The binder covers a surface on a DNA-binding protein from the TACK group of archaea. This surface combines a helical face, where charged side chains border hydrophobic ones, with a neighboring proline-rich loop.

Target sequence: MPGYWRREALRWLEDPEEDLSVAEDLLRLGHYAASCFHSQQAAKKAVKAALYDREVEARGHSIQELLSLLARVAGVDVGGLGDDARLLDRHYAPTRYPNLHPGVPLPAHKLYGRGDAEACLRAARNVLSFVRGLLRP

Starting binder, a 64-residue minibinder: SKNSDEQLLQRMVNSQGFSDEVYELMIKAAEKKGFDIVTLAMELMANEDLSEEDIKKAIEELLK

Here is the predicted structure of the unmutated complex.
């Protein structure tokens, strides 16, 4: 039976595919900011899965930080993902108390276009493809 | 259109590991307060530090 780390790796890996599928549907329906959010989640979960596969606890909110840790732990070059990670990290803006007042301008979410969402989705796919190549049999 | 957004909302919520109860509360809050349901979901779930209970509490405050 797989141990804790292998179970965590598999759990984090299955979620990215659903996040990508949701991001694709959001893009198609014109919800560009939400599409970027799910693209970011897909990439982050994939990198976390690769870390758990190597028995490293993945703490942090930044894809850049997580990839840097993965590079050190796995002994691999992640430089090809640098632009992808920076792009995806731009859409990470956690708040403790969301701004949800009707009639008040929302943050940058309304500034997202189709091109932004497409770029995020491409970036997420690149990260997932790289991570899949690193998962141990 | 509204049904499509609601079905997509359910997938968004479940993809982040939250229950159908959270989804139902988000729908209720969006209808009562006039929020866009996709925007509401994204704003609530963007903070990874919030547990399901934290999100429920935030929605209950919105409904007051």
């Amino acid at each position: 039976m797989p141990g804790y780390w292998r179970r965590e790796a598999l759990r984090w890996l299955e979620d990215p595919e659903e996040d990508l599928s949701v991001a694709e549907d959001l893009l198609r329906l014109g919800h560009y900011a939400a599409s970027c959010f799910h693209s970011q989640q897909a990439a982050k979960k994939a990198v976390k899965a690769a870390l758990y596969d190597r028995e490293v606890e993945a703490r942090g909110h930044s894809i850049q930080e997580l990839l840097s840790l993965l590079a050190r732990v796995a002994g691999v070059d992640v430089g090809g993902l640098g632009d992808d990670a920076r792009l995806l990290d731009r859409h990470y803006a956690p708040t403790r108390y969301p701004n949800l007042h009707p009639g008040v301008p929302l943050p940058a979410h309304k500034l997202y276009g189709r091109g932004d969402a497409e770029a995020c989705l491409r970036a997420a796919r690149n990260v997932l493809s790289f991570v899949r190549g690193l998962l141990r049999p | 259109s509204k049904n499509s957004d609601e079905q997509l909302l359910q997938r968004m919520v479940n993809s982040q590991g939250f229950s159908d109860e959270v989804y139902e509360l988000m729908i209720k809050a969006a209808e009562k307060k006039g929020f866009d349901i996709v925007t509401l979901a994204m704003e609530l779930m963007a903070n990874e530090d919030l547990s399901e209970e934290d999100i429920k509490k935030a929605i209950e405050e919105l409904l007051k």

All structures and binding outcomes here are computed, not measured. Every replacement is in the binder, and each mutant is compared with the template, the best design up to that point.

## Mutant 1: V38I

Per the model, V38I probably enhances recognition of the target. In binder helix 3, valine packs on target H31. Isoleucine keeps that contact and also reaches target L26, so its extra carbon plausibly extends the hydrophobic packing. This mutant becomes the template.

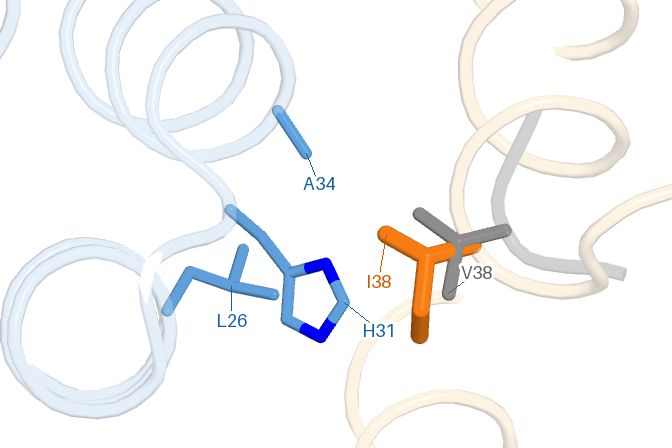
V38I near target L26, H31 and A34, with the old side chain gray, the new one orange and target residues blue. These views use one predicted model apiece and draw its polar contacts as dashes; the discussion ignores those that don't recur across predictions.

## Mutant 2: A46L

A46L ranks about level with the template in predicted binding. Both side chains pack on target F37 from helix 3, and the larger one finds no new partner. Binder E48 gains hydrogen bonds to target Q41 and H61 without evident benefit, and the template stays.

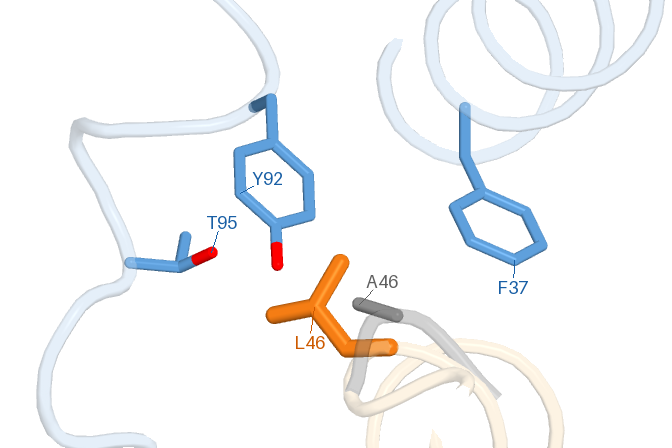
A46L with target F37, Y92 and T95.

## Mutant 3: G17A

G17A behaves in the model as a binder equivalent to the template. This loop glycine only grazes target E14, and alanine makes no steady contact. The added methyl group seems tolerated but is not kept.

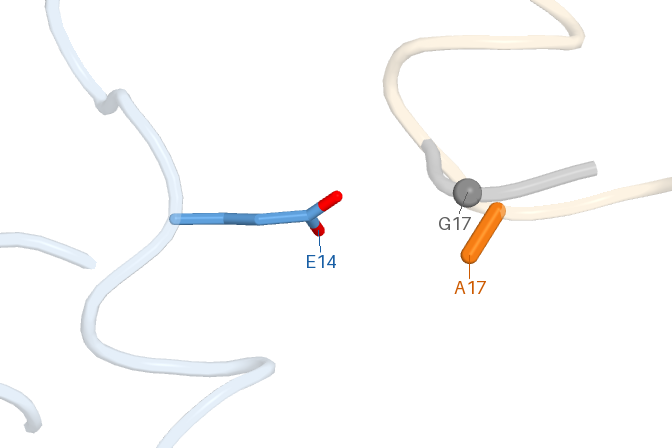
G17A beside target E14.

## Mutant 4: S4I, M12R, L40Y

Carrying S4I, M12R and L40Y, the modelled complex appears far less stable, and the mutant is dropped. In the template, binder S4 brushes target L29, M12 packs on target L26 and H38, and L40 lies against target L106. The mutant cannot be placed reliably, so its contacts are unknown. Arginine in methionine's partly hydrophobic site is a suspect, but this mutant cannot separate the replacements.

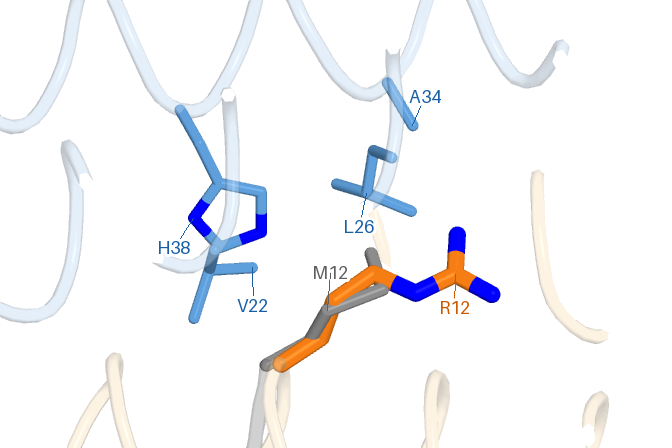
M12R laid onto the template's pose, with target V22, L26, A34 and H38.

## Mutant 5: R11N

R11N is predicted to impair recognition severely and is discarded. From helix 1, arginine forms salt bridges with target E18 and D25, hydrogen-bonds to target S21 and packs on target V22. Asparagine, short and neutral, hardly reaches this patch. The acidic surface seems to call for both length and positive charge.

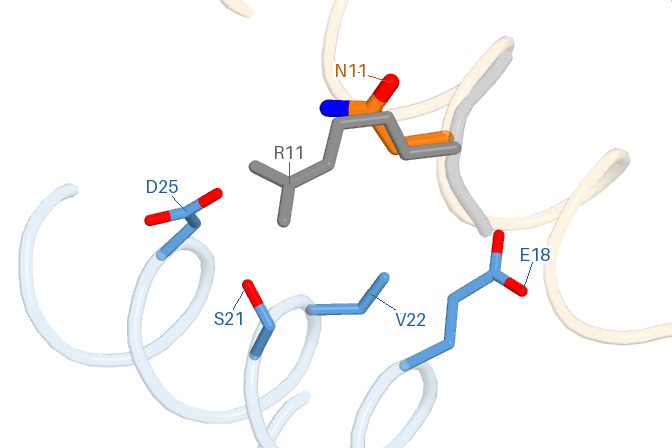
R11N with target E18, S21, V22 and D25.

## Mutant 6: E43H

The computed comparison puts E43H on a par with the template, which stays. The helix 3 glutamate packs on target L106 and P107, while histidine retains only L106. The negative charge appears dispensable here.

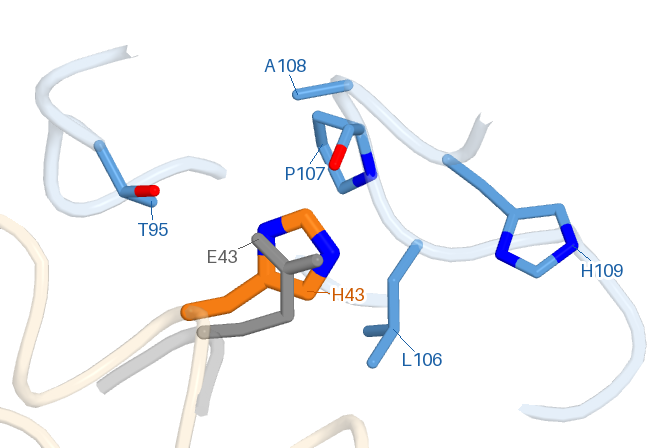
E43H near target L106, P107 and H109.

## Mutant 7: M12P, Q16N, M42F

The mutant with M12P, Q16N and M42F behaves as a badly compromised binder in the model and is dropped. In the template, binder M12 packs on target L26 and H38, Q16 hydrogen-bonds to target D19, and M42 covers target A33, A34 and F37. No dependable pose emerges for the mutant. Proline could well disrupt helix 1, though the other replacements may contribute.

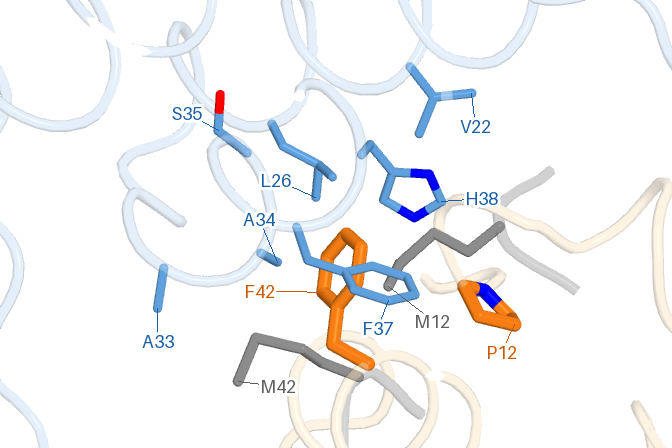
M42F and M12P laid onto the template's pose, with target L26, A34, F37 and H38 among the neighbors.

## Mutant 8: G17L

With G17L, the predicted complex appears less stable, so glycine stays. Leucine trades a glancing contact with target E14 for equally faint ones with target R11 and D15. Since alanine is tolerated, a bulky hydrophobic group may suit this loop or its charged surroundings poorly, but the contacts do not settle the cause.

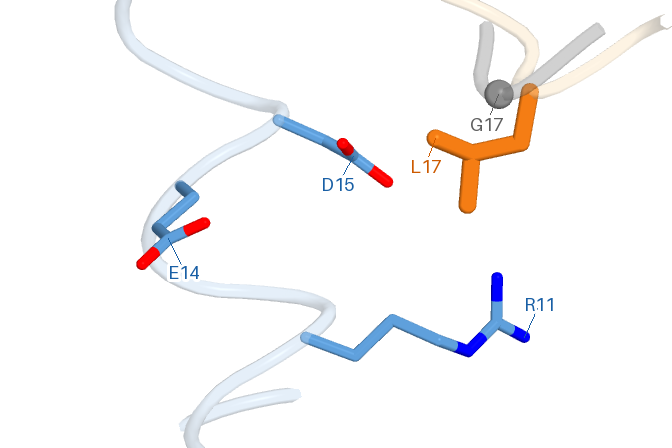
G17L with target R11, E14 and D15.

## Mutant 9: A46V

Per the model, A46V probably leaves recognition intact, and it is not kept. Valine packs on target F37, as alanine and leucine do. Extra hydrophobic bulk here seems neither to help nor to hinder.

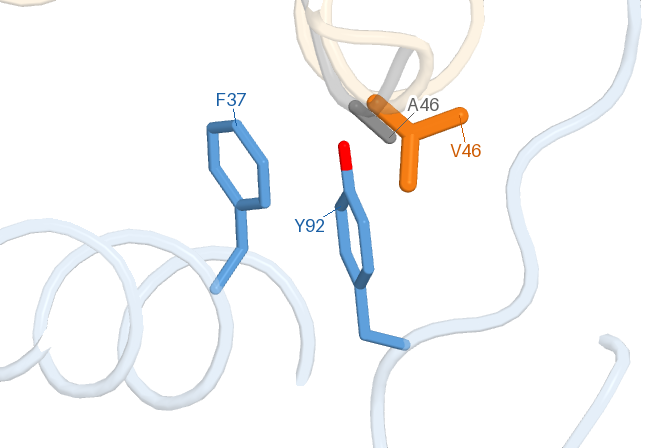
A46V with target F37 and Y92.

## Mutant 10: M12L

M12L ranks below the template in predicted binding and is set aside. Leucine keeps methionine's contact with target H38 but packs on target V22 instead of L26. Binder Q16 also loses its hydrogen bond to target D19. Hydrophobicity alone seems insufficient, and methionine's flexible, unbranched shape may fit better.

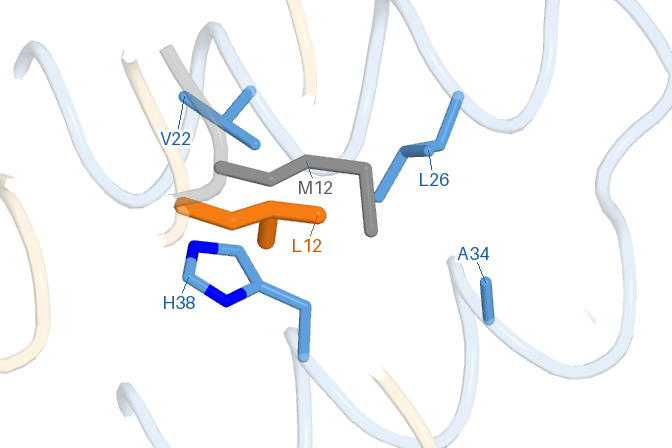
M12L with target V22, L26, A34 and H38.

## Mutant 11: S15T, T39D, M42Y

The mutant with S15T, T39D and M42Y behaves as an improved binder in the model and becomes the template. In helix 1, threonine keeps serine's backbone hydrogen bond with target K45, but packs on target D19 instead of hydrogen-bonding to it. In helix 3, binder T39 has no steady contact, and aspartate only skims target H31, L106 and H109. Tyrosine retains methionine's packing on target A33, A34 and F37 and adds A108.

The ring's broader coverage could explain the gain, but no replacement is tested alone. The gain comes even though binder I38 loses touch with target L26.

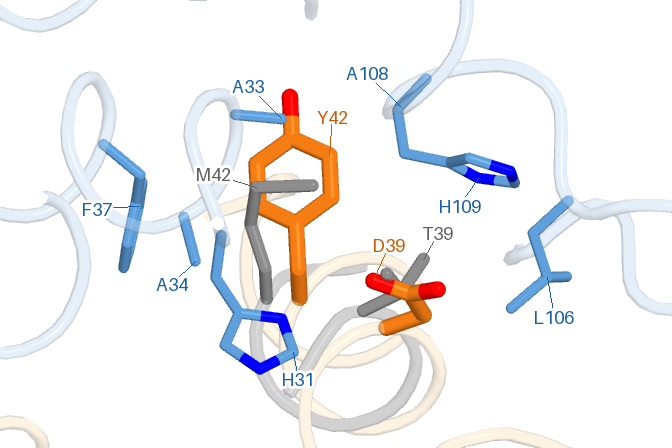
M42Y and T39D near target H31, A33, A34, F37, A108 and H109.

## Mutant 12: M12R

Carrying M12R alone, the modelled complex appears less stable, and methionine stays. Arginine packs on target V22 and H38 and hydrogen-bonds to the latter, yet loses target L26, as leucine does. That shared loss suggests that bridging L26 and H38 matters more than adding a polar bond.

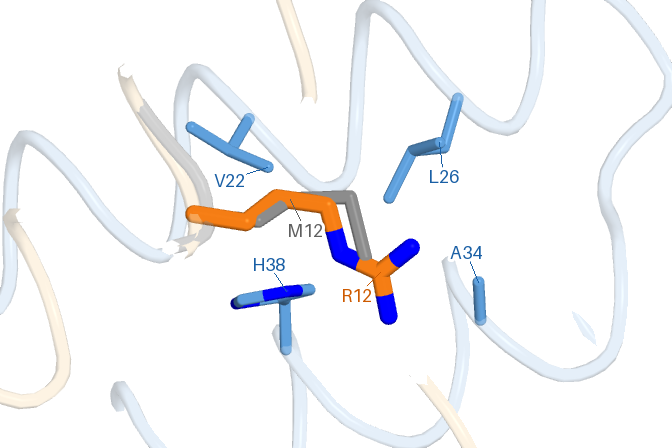
M12R with target V22, L26, A34 and H38.

## Mutant 13: I38V, L40I, E43F

Together, I38V, L40I and E43F are predicted to impair recognition greatly, and none is kept. Valine still packs on target H31 and adds H109. However, isoleucine at binder position 40 loses leucine's contact with target L100, and phenylalanine keeps L100 but gives up glutamate's contact with target L106. Binder L44 also leaves L100. Helix 3 may sit less well against the loop, and undoing V38I may add to the cost.

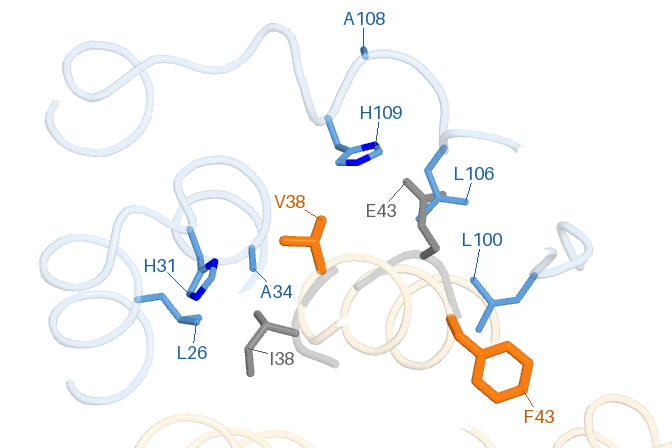
E43F and I38V near target H31, L100, L106 and H109.

## Mutant 14: L8D

L8D falls far below the template in predicted binding and is discarded. The helix 1 leucine packs on target D25 and L26. Aspartate still touches L26 but brings its negative charge close to D25. Repulsion and poorer hydrophobic packing probably both contribute.

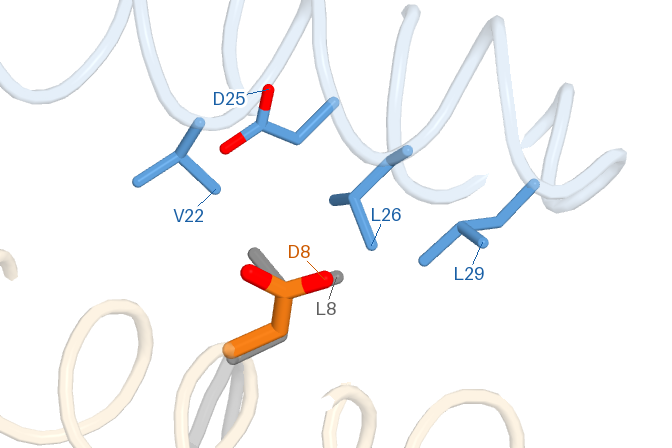
L8D with target V22, D25, L26 and L29.

## Mutant 15: M45L

M45L behaves much like the template in the model and is not adopted. Either side chain only brushes target F37 from helix 3, leaving little to gain or lose.

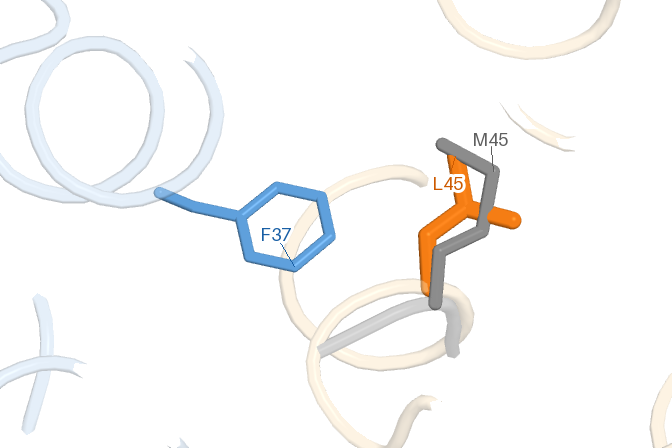
M45L beside target F37.

## Mutant 16: A58F

With A58F, the predicted complex appears as stable as before, so the template stands. Alanine in helix 4 has no steady contact, whereas phenylalanine packs on target Y97 and P98. The contacts do not explain why this reasonable ring pairing brings no gain.

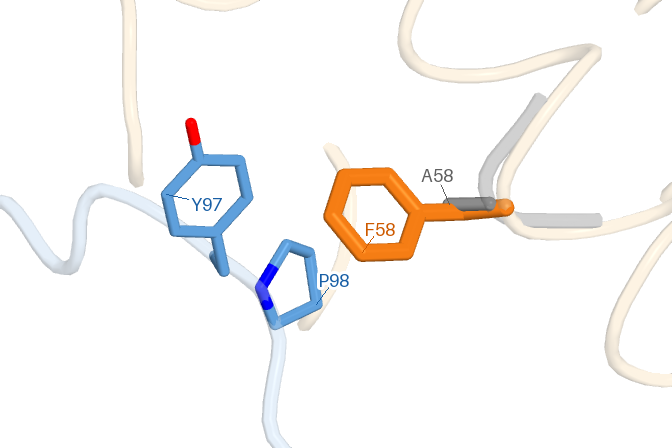
A58F with target Y97 and P98.

## Mutant 17: K33R

Per the model, K33R probably leaves recognition unchanged, and lysine stays. Both residues pack on target P102 from helix 2, presumably through their similar aliphatic stems.

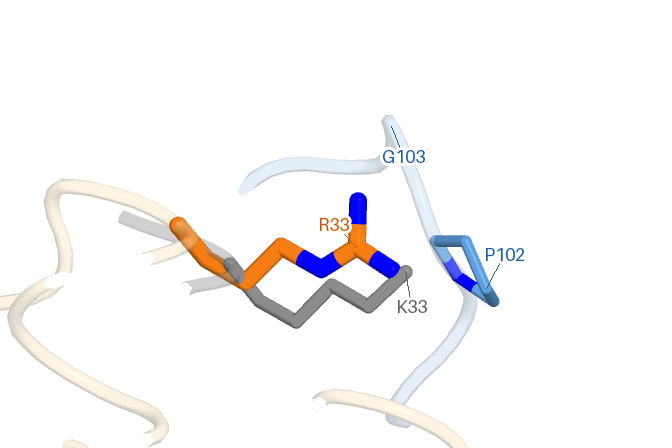
K33R with target P102 and G103.

## Mutant 18: F35V, Y42R, L50F

F35V, Y42R and L50F together rank about even with the template in predicted binding and are not kept. At binder loop position 35, packing on target H101, P102 and L106 dwindles to faint contacts with H101 and V104. Arginine covers target A33, A34 and F37 but misses tyrosine's A108. At binder loop position 50, phenylalanine loses leucine's contact with target P98.

New contacts, including binder I38 with target L26, may compensate. A ring at binder position 42 does not appear essential in this combination.

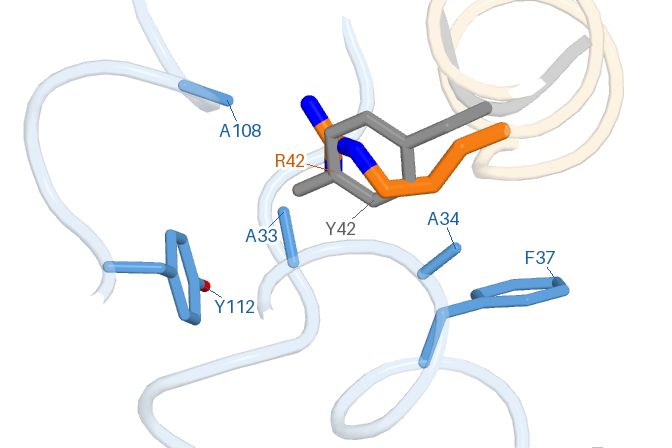
Y42R with target A33, A34, F37, A108 and Y112.

## Mutant 19: L62R

L62R behaves as an equivalent binder in the model and is not adopted. Leucine in helix 4 packs on target L100 and P102, while arginine has no steady partner. Binder E43 and L44 also leave L100, so this packing seems partly dispensable.

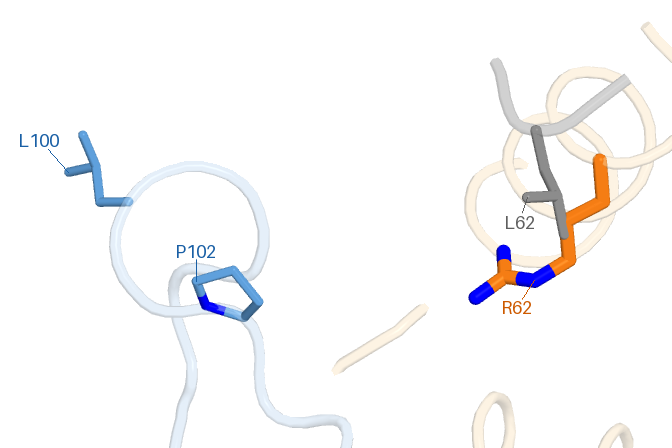
L62R with target L100 and P102.

## The best design

The best design is mutant 11, which carries S15T, V38I, T39D and M42Y. It is predicted to bind far better than the starting design, with a confidently modelled interface.

Final sequence: SKNSDEQLLQRMVNTQGFSDEVYELMIKAAEKKGFDIIDLAYELMANEDLSEEDIKKAIEELLK

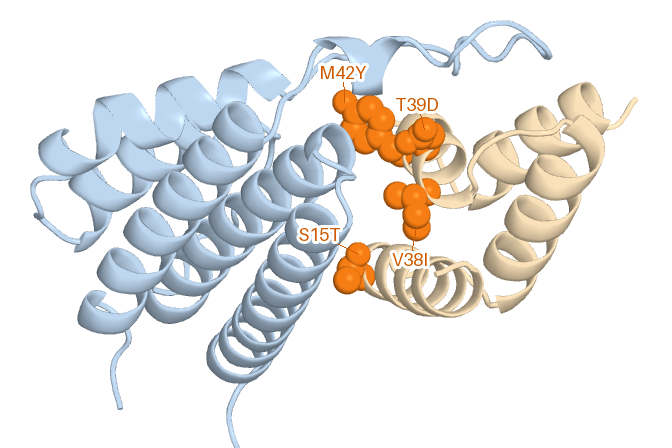
The final complex, with the target pale blue, the binder pale orange and side chains that differ from the start as orange spheres.

## What this target wants

The predictions point most firmly to binder helix 1. They favor a long, positive side chain at position 11 for target E18 and D25, a hydrophobic leucine at 8 against target D25 and L26, and methionine at 12 bridging target L26 and H38.

In binder helix 3, they favor isoleucine over valine at 38, beside target H31, and a large side chain at 42 over target A33, A34 and F37. Y42 is supported only together with T15 and D39. Binder positions 17, 33, 43, 45, 46, 58 and 62 each tolerate a replacement, but extra bulk or new contacts there bring no predicted gain.

The predictions argue against a negative charge at binder position 8, a short neutral residue at 11, leucine or arginine at 12, and leucine at 17. On evidence from combined replacements only, they also suggest avoiding proline in helix 1 and changing binder positions 38, 40 and 43 together.